User: The target is archemetzincin from a candidate division WOR-3 bacterium.

Target sequence: MPDKINLVSIGAIDDALLSYLKEELAKIFPSAVELGAVIPIPKNCFNPRRRQYYSPLILKELGKKKKSGEVILGIIDLDLYVEGLNFIFGQADLSNRTGIISLTRLREEFYGKEGKEKIFYKRALTEAVHELGHIFGLPHCRNPNCVMFFSNSILDTDRKGYSFCPACQKKISLSDD

Starting binder: DNFSPYSAEYERMINRLQEYKDNDDSKGYLELLEEFMIEAKEKGDEEKLDYLINQRVVFLRELYFGIYLN

Predicted structure:
């Protein structure tokens, strides 16, 4: 049996989005997908100068909660950073089989545009699939139409979508069991 | 126009970088990346330079920590 995917909310996350992610991820991966605990926002990860949360520390805290037979994808609606980048959409730690995505920059409102639920949901699914691909052992892909392509901006996320290219699909199928 | 992941220039750049990744040649990868950064800076291509700077951070995290960003 492949490891189950545990979707962990960090702070309040909209239930409709969580249900959407659970349903769509179950179509894409052979794993069972479950909505896990809601954990509080770790305030010690906040950088007030940046107005952002430090992703590596949040991921470390998620890893402490991981149980045997599962992988964790954390979902946070707050902006994330790491040293050397202005922001990130997400991060995966291969050794702990944990990942996190941030919803903040996936909304059109972040870019000064009118919100559109379909665009937001597609972006969230794209980033969720991307981080889970890493957790299941895929590196970045050079194909900008593959979900495993590195997103430098939201434009890259929109262009790549949530589908694996044939090469990456083959790799994840061989490694997932 | 602006730097684009679908341009012929981008494809050539990525293919050259990927050859070093495929051969596990991290030093060669970083050296070529730095050459592209110098070229982008000389041309004033700020979008390409930003992309390459971020790629360097991403690659180093993969290399040393097994951490994937974006």
């Amino acid at each position: 049996m492949p490891d189950k995917i545990n979707l962990v909310s960090i702070g309040a996350i909209d239930d409709a989005l969580l249900s959407y992610l659970k349903e769509e991820l179950a179509k894409i991966f052979p794993s069972a997908v479950e909505l896990g605990a809601v954990i509080p926002i770790p305030k010690n990860c906040f950088n007030p100068r940046r107005r952002q949360y430090y992703s590596p520390l949040i991921l470390k805290e998620l890893g402490k909660k991981k149980k045997s037979g599962e992988v964790i994808l954390g979902i946070i609606d707050l902006d994330l950073y790491v040293e050397g980048l202005n922001f990130i959409f997400g991060q995966a730690d291969l050794s702990n089989r944990t990942g996190i995505i941030s919803l903040t920059r996936l909304r059109e409102e972040f870019y000064g545009k009118e919100g559109k639920e379909k665009i937001f949901y597609k972006r969230a699914l794209t980033e969720a699939v991307h981080e889970l691909g890493h957790i299941f052992g895929l590196p970045h892909c050079r194909n900008p139409n593959c979900v495993m392509f590195f997103s430098n901006s939201i434009l890259d996320t929109d262009r790549k979508g949530y589908s694996f290219c044939p090469a990456c699909q083959k790799k994840i199928s061989l490694s997932d069991d | 126009d602006n730097f684009s992941p679908y341009s012929a220039e981008y494809e050539r750049m990525i293919n050259r970088l990927q050859e070093y990744k495929d051969n596990d040649d991290s030093k060669g990868y970083l050296e070529l990346l730095e050459e592209f950064m110098i070229e982008a800076k000389e041309k004033g291509d700020e979008e390409k330079l930003d992309y390459l700077i971020n790629q360097r951070v991403v690659f180093l995290r993969e290399l040393y920590f097994g951490i994937y960003l974006n």

Model: Every structure and effect on binding here is a model's prediction, presumably a reasonable guess but not a measurement.

User: In the binder's strand, Leu69 rests against the target's Val82, Leu85 and Gln91, and its backbone hydrogen-bonds to His140. Does L69F leave binding unchanged?

Model: No, predicted binding drops sharply, and the mutant has no reliable placement on the target. Phenylalanine is also hydrophobic, but its rigid ring may be too bulky here.

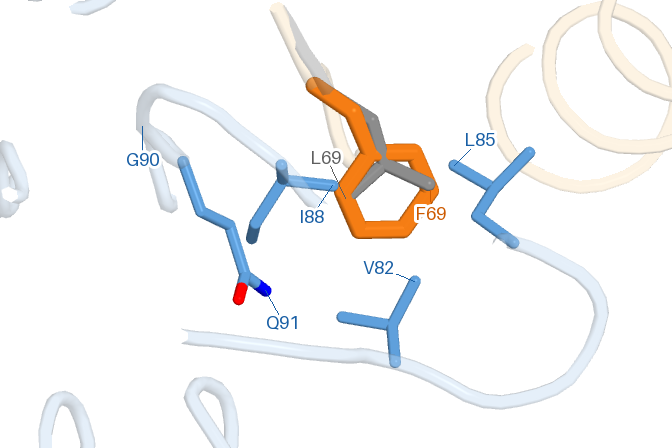
L69F near the target's Val82, Leu85 and Gln91, with the old side chain gray, the new one orange and target residues blue. Each close-up shows one of several predicted models, with close polar atoms joined by dashes; the text counts only contacts that most of the models share.

User: Val58, in the binder's third helix, touches the target's Phe150. Say what V58P does to the interaction.

Model: It loosens the modelled interaction greatly, leaving the pose uncertain. Proline lacks the backbone hydrogen a helix needs, so it probably distorts this one.

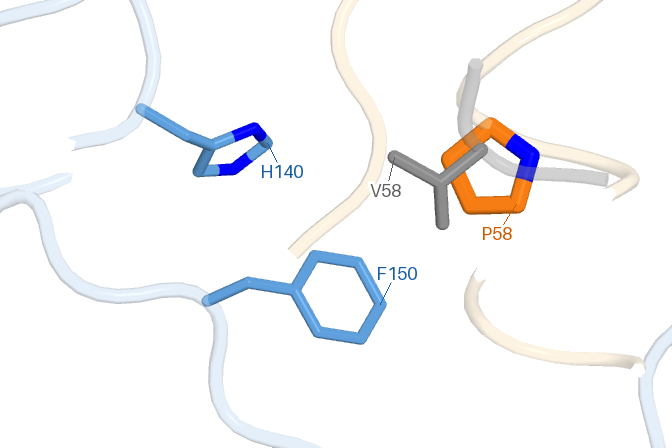
V58P beside the target's His140 and Phe150.

User: Next to Leu69, the binder's terminal Asn70 touches the target's Ile88, Phe89 and Phe150, and hydrogen-bonds with Phe89, Gly90, Ser151 and His130. I only have budget for mutants that improve binding. Does L69Q/N70M qualify?

Model: It doesn't; predicted binding falls steeply, with no dependable pose. Glutamine brings polarity to a greasy patch, while methionine cannot reproduce asparagine's side-chain hydrogen bonds. Either could be responsible.

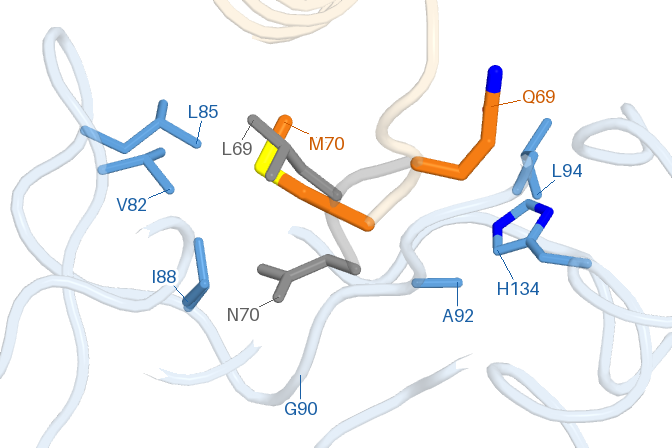
L69Q/N70M among the target's Val82, Leu85, Ile88 and Gly90.

User: The binder's Tyr68 pairs its backbone with the target's Ala92 and lies against His134 and Pro139. Does binding stay the same with Y68L?

Model: No, it is computed to be far weaker, and the binder's position becomes unclear. Leucine can make the same backbone bonds, which suggests that tyrosine's side chain matters too, perhaps for its broad, flat ring.

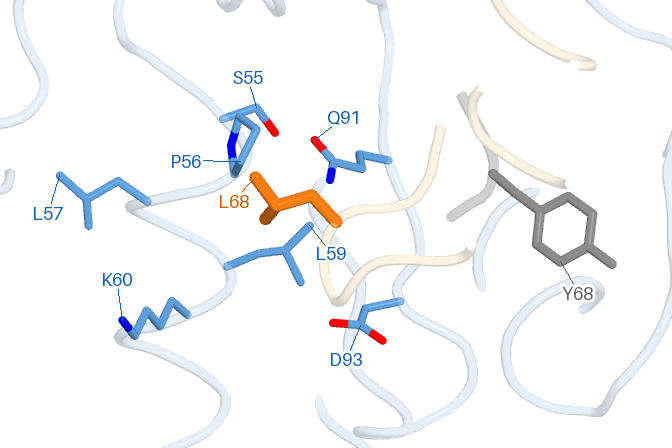
Y68L laid onto the working design's pose, with the target's Gln91 and Asp93 among the residues drawn.

User: Pro5, in a binder loop, touches the target's Phe149, while Tyr51 in the third helix touches Phe150 and Asn152. What does P5W/Y51S do to the interaction?

Model: It loosens it severely in the prediction, and no convincing complex emerges. Serine may leave a gap where the ring was, or tryptophan may crowd the loop; this mutant cannot separate the two.

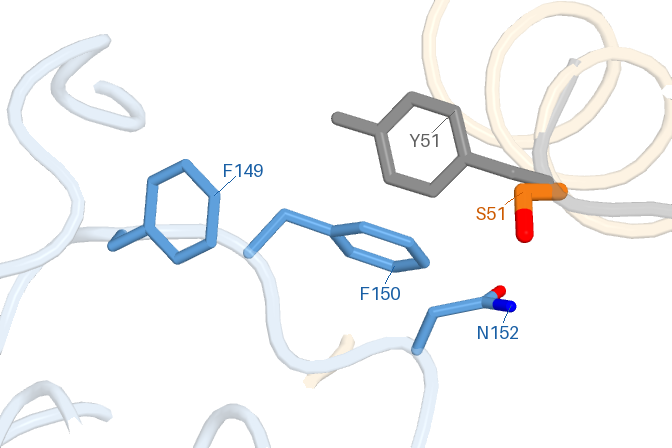
Y51S laid onto the working design's pose, near the target's Phe149, Phe150 and Asn152.

User: In the binder's strand, Ile67 leans on the target's Gln91, and Tyr68 on His134 and Pro139. Is I67S/Y68H worth my budget?

Model: It isn't; expected binding is much lower and the docking is unresolved. Both replacements are smaller and more polar, so together they probably offer too little packing surface.

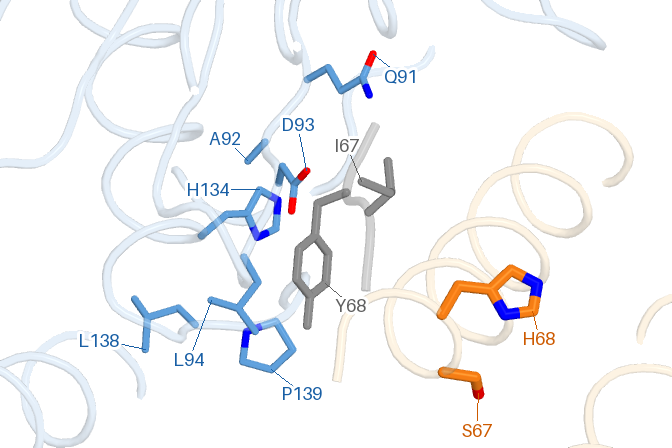
I67S/Y68H laid onto the working design's pose, by the target's Gln91, His134 and Pro139.

User: Does N70S alone leave binding unchanged? The binder's Asn70 side chain hydrogen-bonds to the target's backbone at Phe89, Gly90 and Ser151.

Model: No, predicted binding goes far down, without a trustworthy pose. Serine is polar too, but probably lacks the reach and the paired donor and acceptor of asparagine's amide.

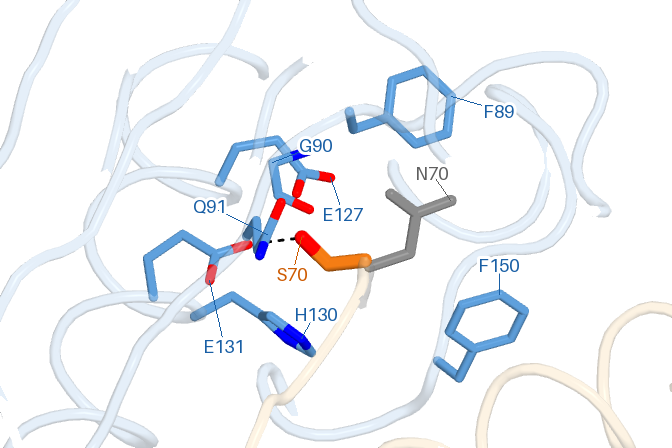
N70S near the target's Phe89, Gly90, His130 and Phe150.

User: Say what P5I/Y68S does, replacing the binder residues that touch the target's Phe149 and its His134 and Pro139, respectively.

Model: The modelled interaction becomes much looser, with no settled arrangement. Losing the Tyr68 ring could be enough, judging by Y68L, so the effect of isoleucine remains unknown.

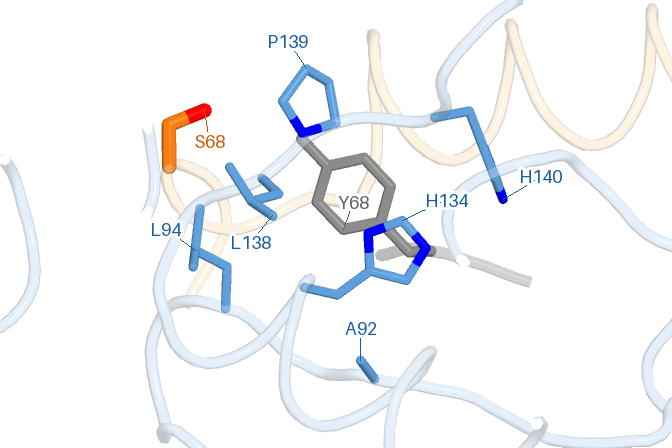
Y68S laid onto the working design's pose, near the target's Ala92, His134 and Pro139.

User: Tyr6, in a binder loop, lies against the target's Pro144 and Arg159. Does Y6F qualify as an improvement?

Model: It doesn't; predicted binding is essentially flat, so the working design is still the starting sequence. Phe6 keeps the contact with Arg159 but loses Pro144. The hydroxyl appears dispensable.

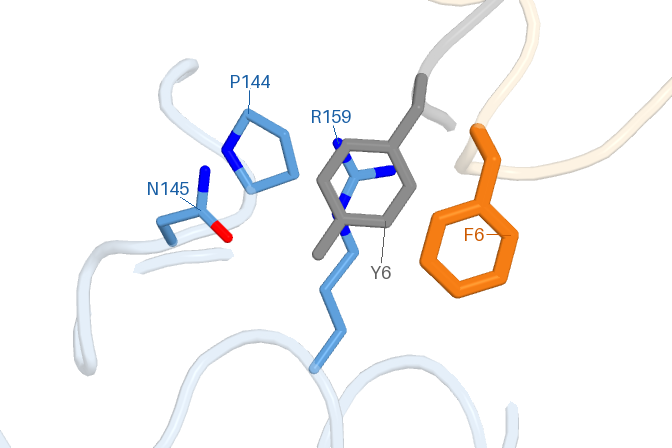
Y6F beside the target's Pro144, Asn145 and Arg159.

User: In the binder's third helix, Asn54 touches the target's Leu85 and hydrogen-bonds to Asn152, while Val57 touches Gly84 and Leu85. Is binding unchanged by N54Q/V57F?

Model: No, it declines heavily in the model, which cannot place the binder with certainty. Both side chains grow, and either might push the helix away from this target loop.

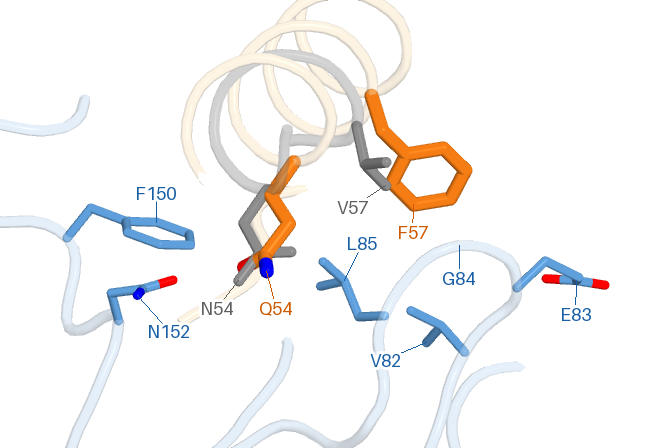
N54Q/V57F near the target's Gly84, Leu85 and Asn152.

User: Back to the binder's Tyr6, against the target's Pro144 and Arg159. How does Y6K affect the interaction?

Model: It is predicted to loosen it greatly, and the pose is in doubt. Since phenylalanine is tolerated, the likely trouble is losing the ring, placing a positive charge near Arg159, or both.

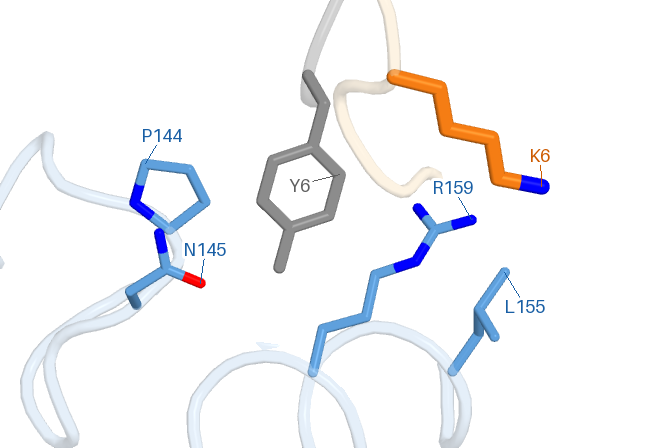
Y6K laid onto the working design's pose, near the target's Pro144 and Arg159.

User: Gln55, in the binder's third helix, touches the target's Phe150, as does the hydrogen-bonding Asn70. Does Q55Y/N70F earn a place in my budget?

Model: It doesn't; computed binding goes down, and no clear pose is found. Phenylalanine cannot make the amide's hydrogen bonds, a plausible cause given N70S. Tyrosine's own effect is not isolated.

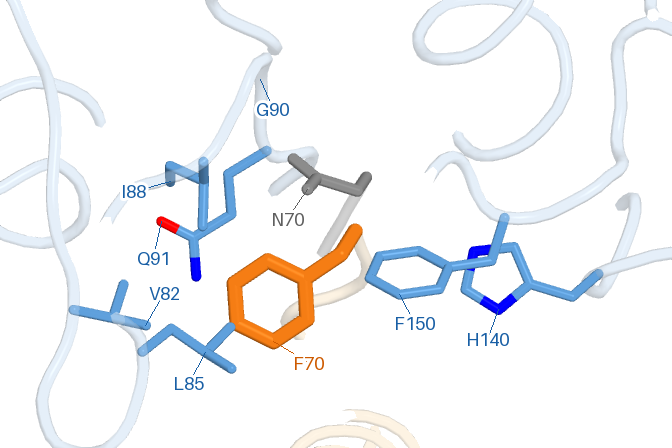
N70F among the target's Leu85, Ile88, Gly90 and Phe150.

User: Does Q55L, at that same binder position against the target's Phe150, leave binding unchanged?

Model: No, predicted binding goes up substantially, and this mutant becomes the working design. Leu55 still touches Phe150, so the gain probably lies in the kind of contact: a hydrocarbon side chain suits the aromatic ring better than a polar amide. Leucine also favors helices.

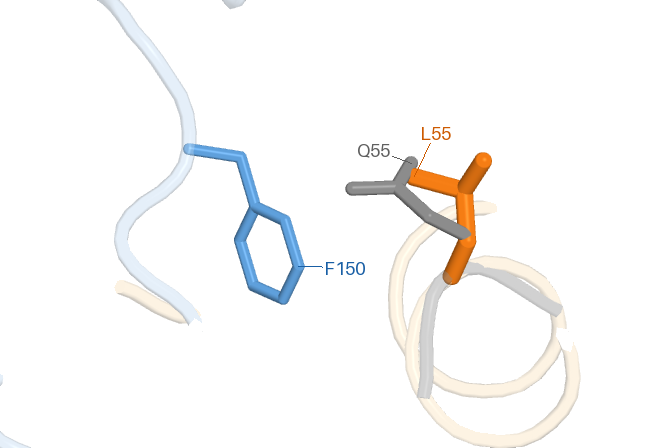
Q55L against the target's Phe150.

User: In this working design, Glu62 in the third helix only grazes the target's Pro139 and His140. The binder's Tyr68 touches both, plus Leu94 and His134, and pairs with Ala92. Say what E62D/Y68A does.

Model: It loosens the predicted interaction drastically, leaving no credible pose. Alanine removes the ring's packing, the likelier cause, though shortening Glu62 may contribute.

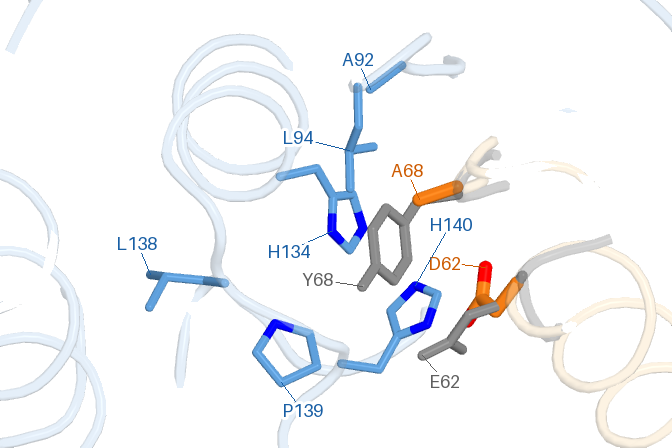
E62D/Y68A near the target's Leu94, His134, Pro139 and His140.

User: Arg61, in the binder's third helix, forms a salt bridge with the target's Glu83 and hydrogen-bonds to its backbone. Does R61K qualify for my budget?

Model: It doesn't; expected binding is about level, so Arg61 stays. Lysine keeps the salt bridge, although the backbone bond disappears, as does the contact between the binder's Leu69 and the target's Leu85. The positive charge seems to be what counts.

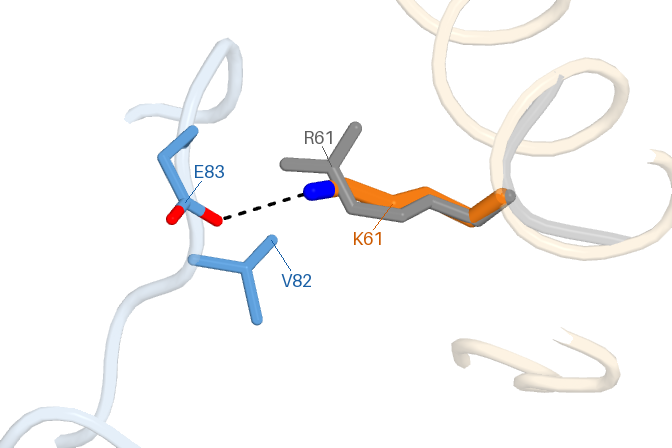
R61K beside the target's Val82 and Glu83.

User: In the binder's first helix, Gln18 touches the target's Arg142, and Glu19 makes no lasting contact. Does binding stay the same with Q18F/E19D?

Model: No, it goes up in the prediction, and both replacements join Leu55 in the working design. Phe18 lies across the target's His140, Cys141 and Arg142. The binder's Asp19 and unchanged Asp22 now form salt bridges with Arg142, while its Tyr6 loses a hydrogen bond to the target's Asp156. Surrounding an arginine with a ring and acidic groups plausibly helps, but neither replacement can be credited alone.

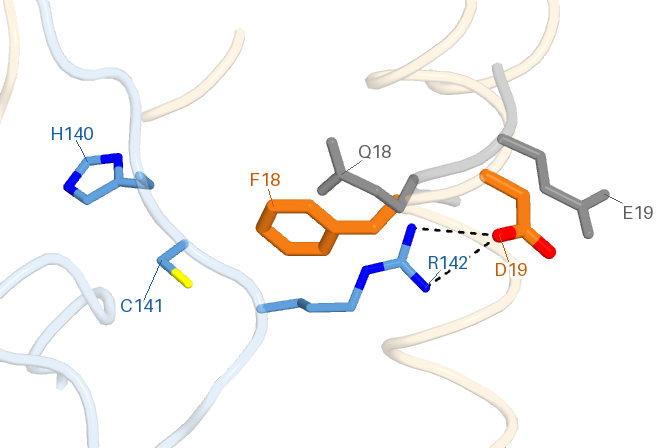
Q18F/E19D by the target's His140, Cys141 and Arg142.

User: With the binder's Phe18 on those three target residues and its Asp22 paired with Arg142, what does F18R/D22N do to the interaction?

Model: It loosens the modelled interaction markedly. Arg18 still touches the target's Arg142, but brings like charges together, and Asn22 makes no persistent contact. The binder's Asn15 and Asp19 also lose their hydrogen bond and salt bridge to Arg142. Adding a positive charge while removing a negative one probably makes this patch unwelcoming to arginine.

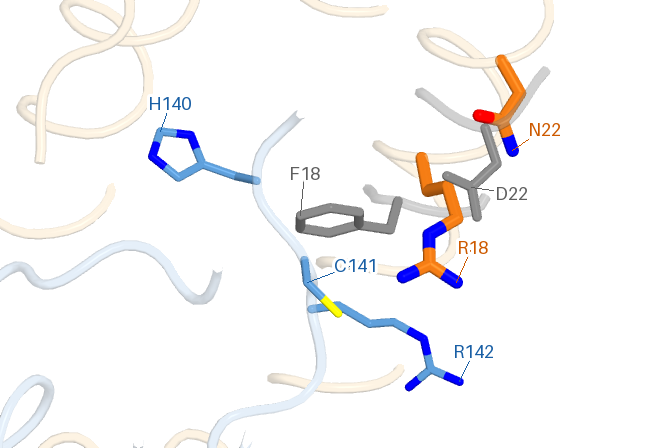
F18R/D22N by the target's His140, Cys141 and Arg142.

User: Asn15, in the binder's first helix, hydrogen-bonds to the target's Arg142. Gly66, just before the binder's strand, pairs its backbone with the target's Leu94. Is N15W/G66M worth paying for?

Model: It isn't; predicted binding is far lower. Trp15 touches Arg142 and makes a backbone hydrogen bond with it, and Met66 keeps the Leu94 pairing. The binder's Asn70 shifts, gaining bonds to the target's Glu127 and His130, switching to a backbone pairing with Phe89 and leaving Ile88. The binder's Tyr51 also leaves Phe150. These contacts don't clearly explain so large a drop, though tryptophan's bulk or the loss of glycine's flexibility could introduce strain.

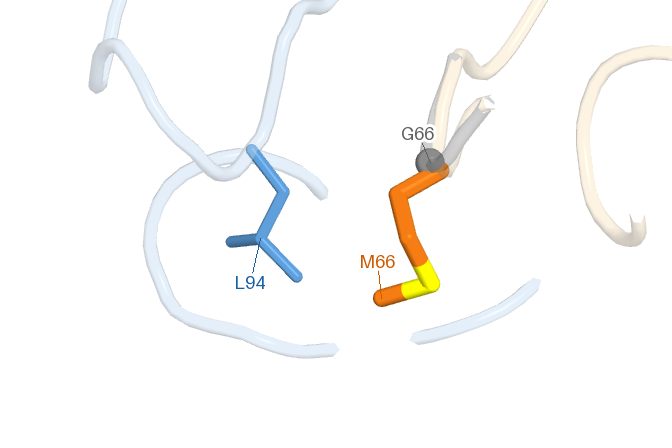
G66M beside the target's Leu94.

User: Which design is best overall?

Model: The one carrying Q18F/E19D/Q55L, with a confidently modelled interface and predicted binding far above the start.

Its sequence: DNFSPYSAEYERMINRLFDYKDNDDSKGYLELLEEFMIEAKEKGDEEKLDYLINLRVVFLRELYFGIYLN

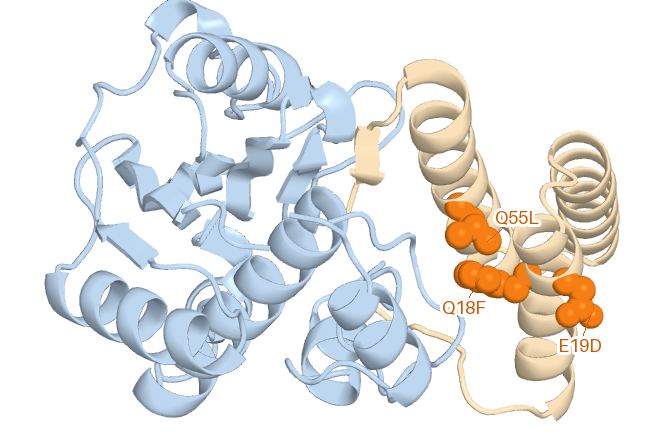
The whole final complex, with the target pale blue, the binder pale orange and the side chains that differ from the start as orange spheres.

User: What does this target want from a binder?

Model: The predictions favor a terminal segment that pairs its backbone with the target's Gly90, Ala92 and Leu94. It does best with tyrosine at binder position 68 against the target's His134 and Pro139, leucine at 69 against Val82 and Leu85, and asparagine at 70 to hydrogen-bond with the target's backbone.

In the third helix, they favor hydrophobic packing on the target's Phe150, notably leucine at 55 alongside Tyr51 and Val58. They also favor keeping the compact Asn54 and Val57 by the target's Leu85, and arginine or lysine at 61 facing Glu83.

The target's arginines appear to welcome aromatic rings: tyrosine or phenylalanine at binder position 6 for Arg159, and phenylalanine at 18 for Arg142, together with Asn15 and aspartates at 19 and 22.

The predictions argue against positive charges near those arginines, proline within the third helix, smaller residues at 68, and even modest changes at 69 or 70.